# A minibinder against an NmrA-like domain-containing protein

The starting design was an 86-residue minibinder, made largely of strands, against an NmrA-like domain-containing protein from Dothideomycetes.

Target sequence: MENLVEPGLVYTITQLGKIFTACQDGVIPFVSADDIASVAFHALTDAKSHDTDIRILGPENLTYDDIAAKLSKTLGRTIEHVKQDEEGRYQELVQAGVSEYYARFITNLEVKAAGGLEEGSNDAVLKVTGRPPKSFDVFVEENKAVWPL

Starting binder sequence: VKLDEDNDTIELDLKLKGGEFPETLIVEGDLKTGTAKAVPSEATRKLSIGARLSSRTNPDDPDERRVRLDFPNDDDGDEYLEAVVR

Predicted complex (target, then binder):
């Protein structure tokens, strides 16, 4: 979830009313960094220790169309998800000052999401922490001051 | 590891391995609720689209705990966050 408060994305949301991705209709299990921290906290501090491997996932598989709609509702203005092809997304990042290495890295991740490679659902946060993972709506409410009108 | 007994809180640091520059994910745990918060950083922005955690024991030191967080686009695990605690 915290990728949405990244300064470049804050700029495009607040100044352009846009979110640019190559994700298309790909779903992503957005997770709060606080839930990641809580799982790591338990893994380091619980009385029992054993070998384990966990995907730490949020409660929802969301598209960037869903993200744009949720932000539009909360901010009271239209935020548009602009779907780009791989090369268009890469060029947009480079023109925004992102290094060519990281521009290709981000674009490849988004293309993988478009292919459905990032989707997933589990109860790992609930099982490990005893609490359900934070919803995206709660995250937006907690962070709405980052996206001024 | 920093313990604050007056407020029942603990700080845990996961340090970047394999990276060119040092980075730390700082975890502030609440011992009363068993929940934690991440201090905002580059790591929190990179992990938050689906993180992978691995926990490993040490048979030569059963009190050792080793926790690793991998970034979501990590093909080879060249960079990761790690804490080792006893």
């Amino acid at each position: 979830m915290e990728n949405l408060v990244e300064p470049g994305l804050v700029y495009t949301i607040t100044q352009l009313g846009k979110i640019f991705t190559a994700c298309q209709d790909g779903v992503i299990p957005f997770v709060s960094a606080d839930d990641i921290a809580s799982v790591a906290f338990h893994a380091l501090t619980d009385a029992k220790s054993h070998d384990t491997d966990i995907r730490i996932l949020g409660p929802e598989n969301l598209t960037y169309d869903d993200i744009a709609a949720k932000l539009s509702k909360t901010l009271g203005r239209t935020i548009e998800h602009v779907k780009q092809d791989e090369e268009g997304r890469y060029q947009e990042l480079v023109q925004a000052g992102v290094s060519e290495y990281y521009a290709r890295f981000i674009t490849n991740l988004e293309v993988k999401a478009a292919g459905g490679l990032e989707e997933g659902s589990n109860d790992a946060v609930l099982k490990v922490t005893g609490r359900p993972p934070k919803s995206f709506d709660v995250f937006v409410e907690e962070n709405k001051a980052v996206w001024p009108l | 590891v920093k313990l604050d007994e007056d407020n029942d809180t603990i700080e845990l640091d996961l340090k970047l391995k394999g990276g060119e520059f040092p980075e730390t994910l700082i975890v502030e745990g609440d011992l009363k609720t068993g929940t934690a918060k991440a201090v905002p950083s580059e790591a929190t922005r990179k992990l938050s689209i689906g993180a992978r955690l691995s926990s490993r024991t040490n048979p030569d030191d059963p009190d050792e705990r080793r926790v690793r967080l991998d970034f979501p686009n990590d093909d080879d695990g060249d960079e990761y966050l790690e804490a080792v605690v006893r």

The binder's strands covered the target helix running from Ala33 to Thr45, and its fifth strand paired with target Thr52 to Ile56. Binder Ser48 hydrogen-bonded to the target's N-terminus, while neighbouring Ile49 reached target Phe30 and Leu109.

All structures and effects described here came from computational prediction, not measurement. Each candidate was made by mutating the best design so far and was compared with it.

## The helix face and the N-terminus

Candidate 1 combined p.Ala36Tyr, p.Ser48Val and p.Ala83Tyr, and was predicted to impair binding severely. In the binder's loop, Val48 lost the serine's hydrogen bonds to the backbone of target Met1, Glu2, Asn3 and Val31. Both new tyrosines stayed against the target helix. The lost polar network was a plausible cause, though no mutation was tested alone.

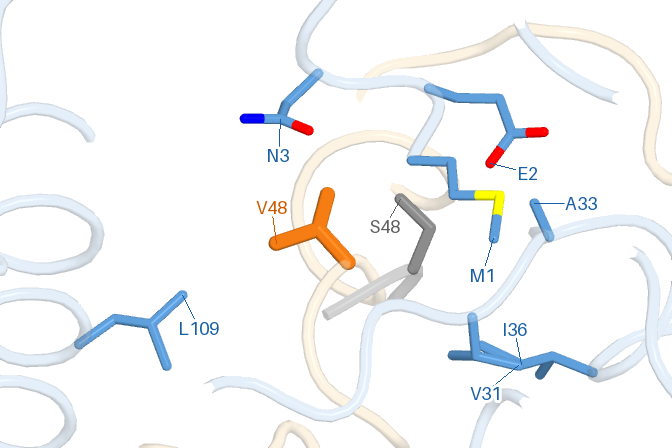
The p.Ser48Val site near target Met1, Glu2, Asn3 and Val31, with the old side chain gray, the new one orange and target residues blue. The close-ups each come from a single predicted structure, whose polar contacts are dashed; the description keeps to bonds found in a majority of the models.

Candidate 2, p.Leu14Phe, was predicted to improve binding. Leucine on the second strand had made no consistent contact, whereas phenylalanine reached target Ala40 and Leu44. The larger ring probably filled spare room against this hydrophobic face. This became the best design so far.

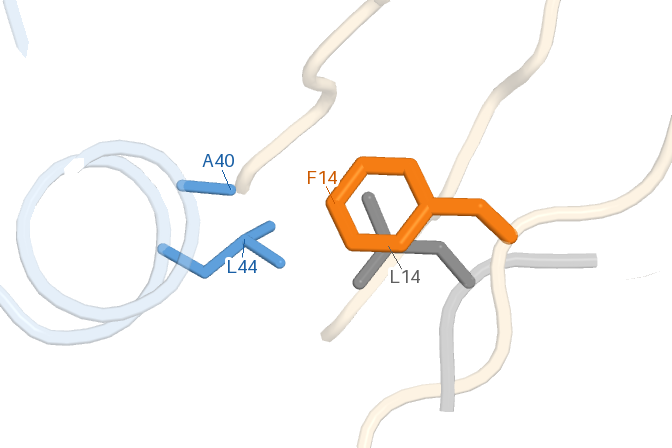
The p.Leu14Phe site with target Ala40 and Leu44.

Candidate 3 brought together p.Thr33Asn, p.Ser48Ile and p.Thr57Gln, a set predicted to be damaging. Binder Ile48 exchanged hydrogen bonds for nonpolar contact with target Asn3 and Leu109, and Gln57 lost the threonine's side-chain bond to target Asp51. Binder residue 33 only grazed the target in either form. Either loss of a hydroxyl could have mattered.

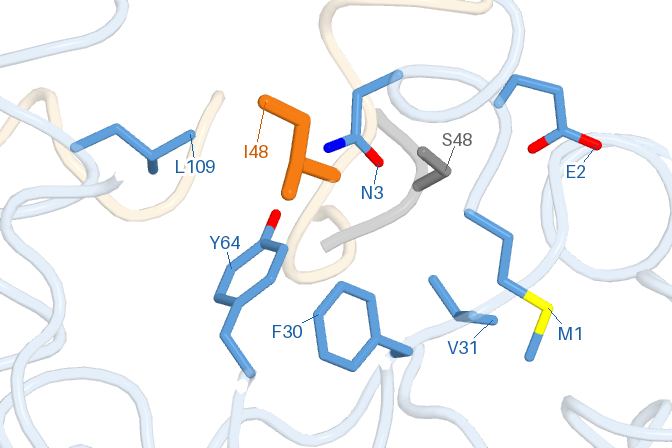
The p.Ser48Ile site with target Met1, Asn3, Val31 and Leu109.

## The paired strand and the adjoining loop

Candidate 4, p.Ser54Ala, was predicted to be tolerated, with no real gain. On the binder's fifth strand, serine and alanine alike only brushed target Thr52 and Asp53, so little appeared to depend on this hydroxyl. Serine was retained.

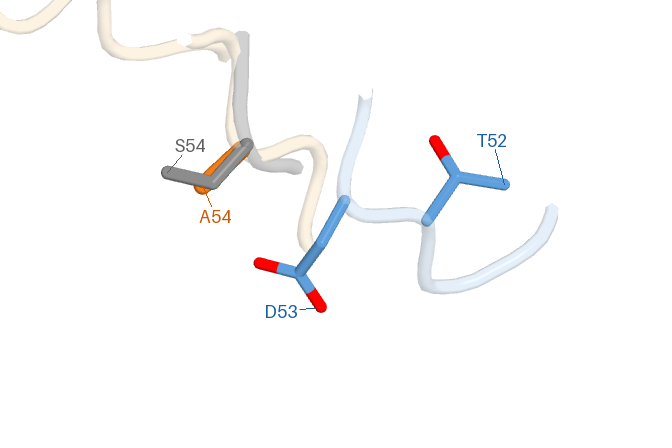
The p.Ser54Ala site with target Thr52 and Asp53.

For candidate 5, p.Leu53Gln, predicted binding was essentially unchanged. Glutamine gave up the leucine's hydrophobic contacts with target Val39 and Ala43, but hydrogen-bonded to the backbone of target Ala40 and preserved the strand pairing with target Ile54. The gain may have offset the loss. Leucine stayed.

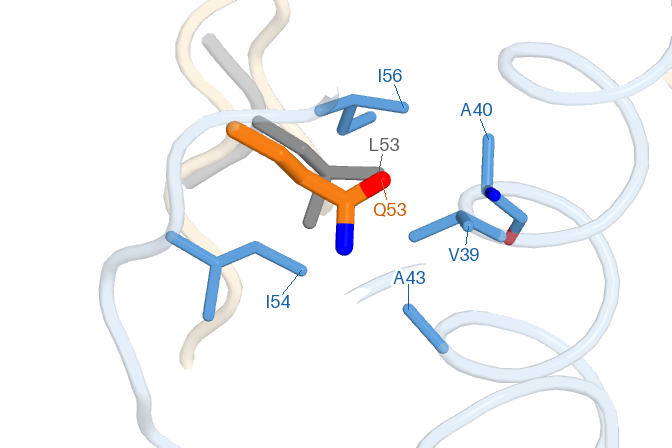
The p.Leu53Gln site with target Val39, Ala40, Ala43, Ile54 and Ile56.

Candidate 6 paired p.Ile49Tyr with p.Ser55Ala and was predicted to be advantageous. Binder Tyr49 kept the isoleucine's contacts with target Ile28 and Leu109, added Phe30 and Ala113, and hydrogen-bonded to target Tyr64. Binder Ala55 paired with the backbone of target Thr52 just as serine had. Fuller occupation of the hydrophobic pocket was the likelier explanation, although the mutations were not separated. Both were carried forward.

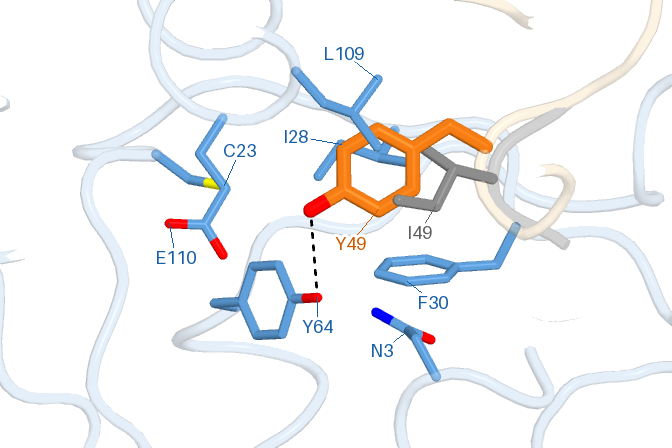
The p.Ile49Tyr site among target Ile28, Phe30, Tyr64 and Leu109.

## The helix face and the hydrophobic pocket

Candidate 7, p.Phe14Val, was predicted to impair binding. Valine lost the ring's contacts with target Ala40 and Leu44. Together with the earlier leucine, this suggested that hydrophobicity alone was insufficient and that the side chain needed enough reach.

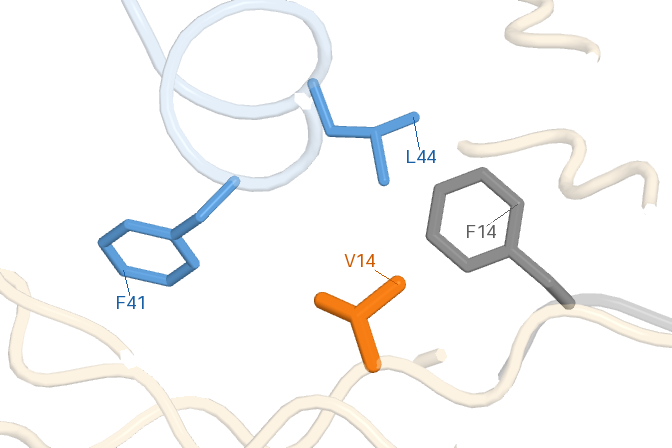
The p.Phe14Val site with target Phe41 and Leu44, the old binder laid onto the new pose.

Candidate 8 carried p.Ala38Leu, p.Gly50Leu and p.Thr57Arg, and was predicted to be highly damaging. Binder Leu38 lost a backbone hydrogen bond to target Asp34. Leu50, replacing a loop glycine that had hardly met the target, reached target Pro29, Leu57 and Glu118, while Arg57 formed a salt bridge with target Asp51. Despite these additions, binder Thr44 and Arg45 lost contact with target Glu2, suggesting that extra bulk had shifted the fit.

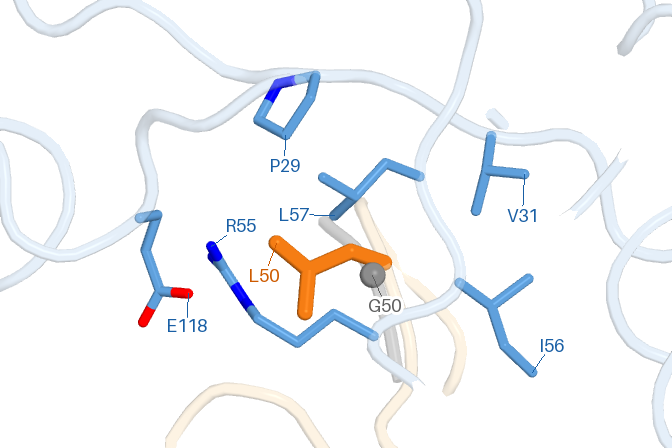
The p.Gly50Leu site with target Pro29, Val31, Leu57 and Glu118.

A large loss of binding was predicted for candidate 9, comprising p.Ala38Glu, p.Tyr49Trp and p.Leu53Ile. Binder Trp49 touched more of the pocket, including target Cys23 and Glu110, but lacked the hydrogen bond to target Tyr64. Glu38 lost the backbone bond to target Asp34 and may have been repelled by that acidic residue. Ile53 kept most of the leucine's contacts. No single mutation could be blamed.

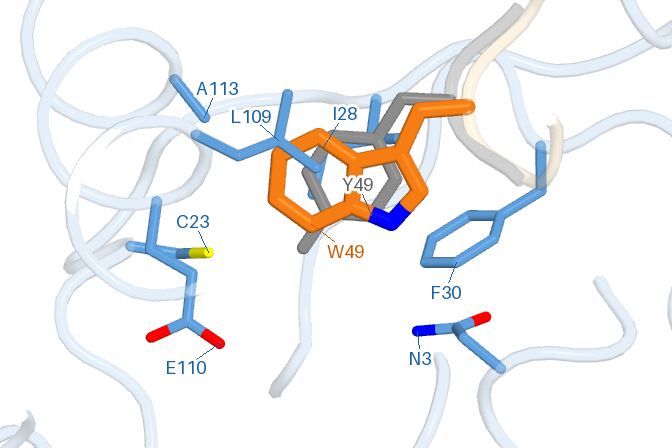
The p.Tyr49Trp site among target Cys23, Ile28, Phe30, Leu109 and Glu110.

Candidate 10, with p.Leu47Arg, p.Leu53Phe and p.Asn73Glu, was predicted to be tolerated without benefit. Binder Arg47 lost the leucine's contact with target Ile36, and Glu73 lost the asparagine's bond to the backbone of target Phe105. Binder Phe53 kept the strand pairing and extended to target Leu44. Opposing effects may have cancelled, and none of the mutations was kept.

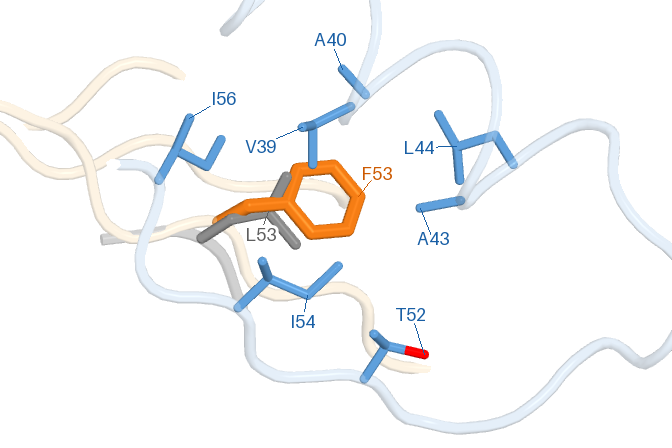
The p.Leu53Phe site with target Ala40, Ala43, Leu44, Ile54 and Ile56.

Candidate 11, p.Tyr49Met, left predicted binding about the same. Methionine held on to target Ile28 and Leu109 and reached Leu117, but made no bond to target Tyr64, so that bond appeared dispensable. Binder Ser48 also lost hydrogen bonds to the target's N-terminal backbone, a reason for caution in blaming earlier setbacks on those bonds alone. Tyrosine remained.

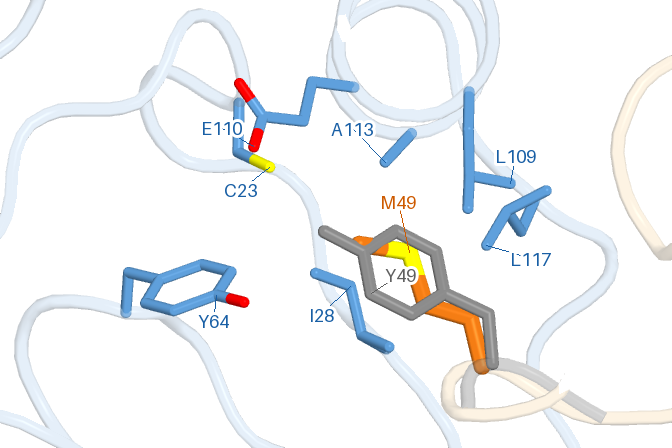
The p.Tyr49Met site with target Ile28, Tyr64, Leu109 and Leu117.

## The edges of the interface

Candidate 12 introduced p.Gly34Arg, p.Lys46Arg and p.Val67Ala, together predicted to improve binding. On the binder's fourth strand, glycine had offered only a backbone bond to target His42. Arg34 kept it, lay against target Phe41, hydrogen-bonded to target Thr45 and Arg131, and formed a salt bridge with target Asp46. Binder Arg46 preserved the lysine's bond to target Tyr101, while Ala67 still touched target Leu44 but no longer Ala43. The contacts pointed to Arg34 as the main contributor without proving it. All three mutations entered the best design so far.

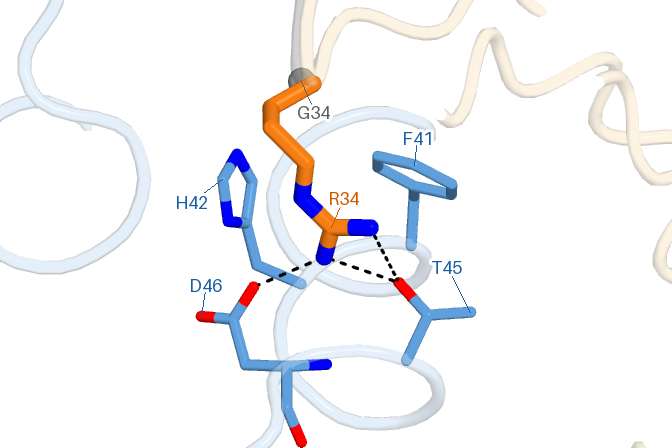
The p.Gly34Arg site with target Phe41, His42, Thr45 and Asp46.

Candidate 13, p.Ser54Asp with p.Asn73Thr, was predicted to be neutral and was set aside. Binder Asp54 lost the hydrogen bond that serine now made to target Asp53. In the binder's loop, Thr73 still touched target Phe105 but no longer bonded to its backbone. Neither bond seemed essential.

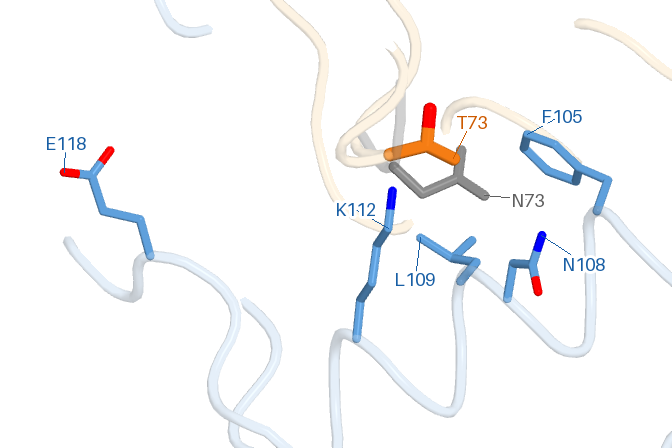
The p.Asn73Thr site with target Phe105, Asn108, Leu109 and Lys112.

Candidate 14 combined p.Tyr49Leu, p.Phe71Trp and p.Ala83Val, and was predicted to impair binding sharply. Binder Leu49 lost target Ala113 and the bond to Tyr64. Trp71 touched target Phe105 as phenylalanine had, and residue 83 remained peripheral. Since methionine had lost the same pocket contacts harmlessly, these changes did not explain the size of the drop.

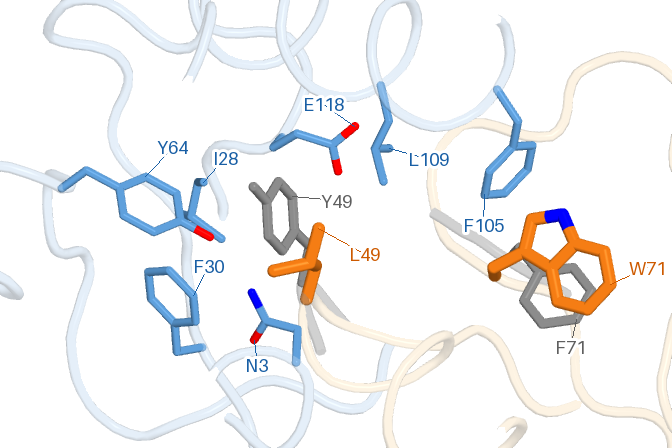
The p.Tyr49Leu and p.Phe71Trp sites with target Ile28, Phe30, Tyr64, Phe105 and Leu109.

Weaker binding was predicted for candidate 15, p.Val27Met with p.Thr57Tyr. Binder Met27 spread from target Ala37 onto Ile36 and Ala40. Tyr57 kept its backbone bond to target Asp51 but lost the threonine's side-chain bonds to target Ser49 and Asp51. A short hydroxyl-bearing residue may have suited this strand position best, though threonine was never replaced on its own.

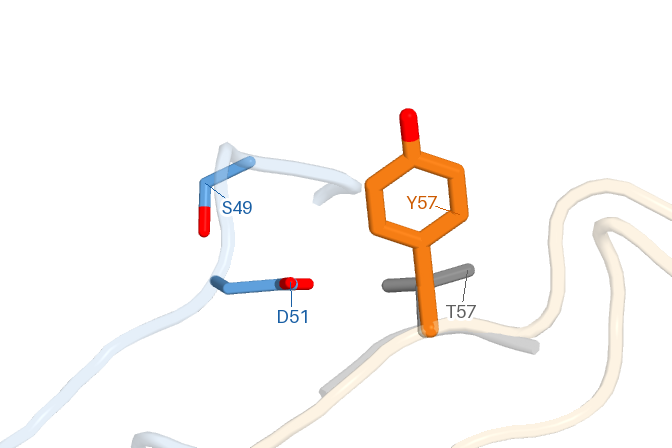
The p.Thr57Tyr site with target Ser49 and Asp51.

Candidate 16, p.Arg46Tyr, was predicted to be damaging. From the binder's helix, tyrosine contacted target Tyr102, Phe105 and Ile106, but lost the hydrogen bond to target Tyr101 that both lysine and arginine had made. A long, basic donor apparently suited this aromatic patch better than another ring.

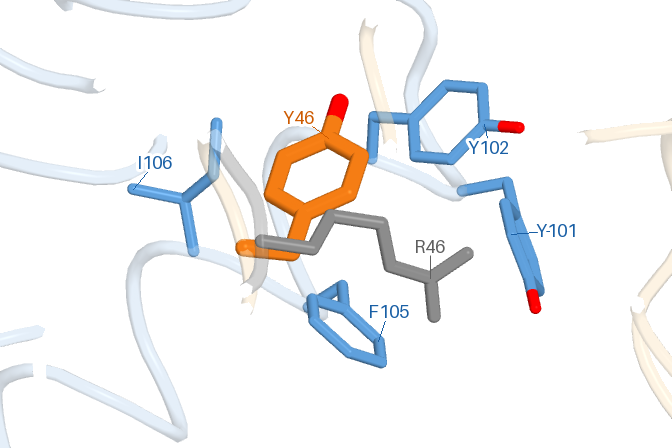
The p.Arg46Tyr site with target Tyr101, Tyr102, Phe105 and Ile106.

## What the target wants from a binder

The best design overall was candidate 12, carrying p.Leu14Phe, p.Gly34Arg, p.Lys46Arg, p.Ile49Tyr, p.Ser55Ala and p.Val67Ala. It was predicted to bind far better than the start, with a confidently modelled interface.

Final binder sequence: VKLDEDNDTIELDFKLKGGEFPETLIVEGDLKTRTAKAVPSEATRRLSYGARLSARTNPDDPDERRARLDFPNDDDGDEYLEAVVR

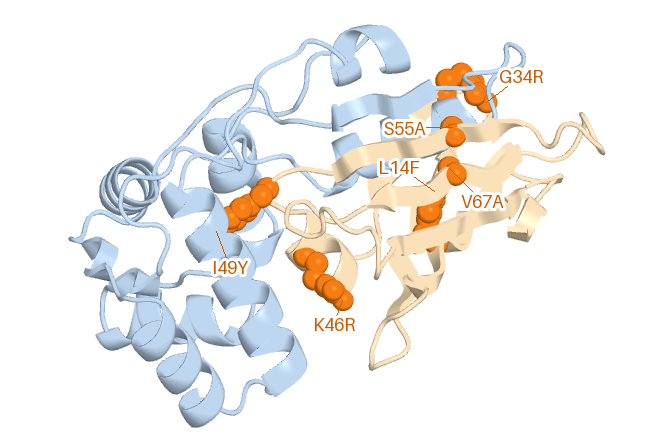
The final complex, with the target pale blue, the binder pale orange and side chains that differ from the start as orange spheres.

The predictions favored hydrophobic cover over target Ala40, Phe41 and Leu44, most clearly from phenylalanine at binder position 14. The pocket lined by target Ile28, Phe30 and Leu109 accepted tyrosine or methionine at binder position 49. At the edges, the favored design had binder Arg34 reaching target Thr45 and Asp46, and a basic residue at position 46 bonding to target Tyr101. Backbone pairing with target Thr52 to Ile56 persisted, while binder positions 53 and 54 allowed some variety.

The predictions also favored keeping binder Ser48 at the target's N-terminus, Thr57 beside target Asp51 and a small Ala38 beside target Asp34, although that evidence came only from combined mutations. The clearest things to avoid were a short side chain at binder position 14 and tyrosine at 46. Branched hydrophobic residues at 48, larger residues at 38, 50 or 57, and tryptophan or leucine at 49 appeared only in combinations predicted to impair binding.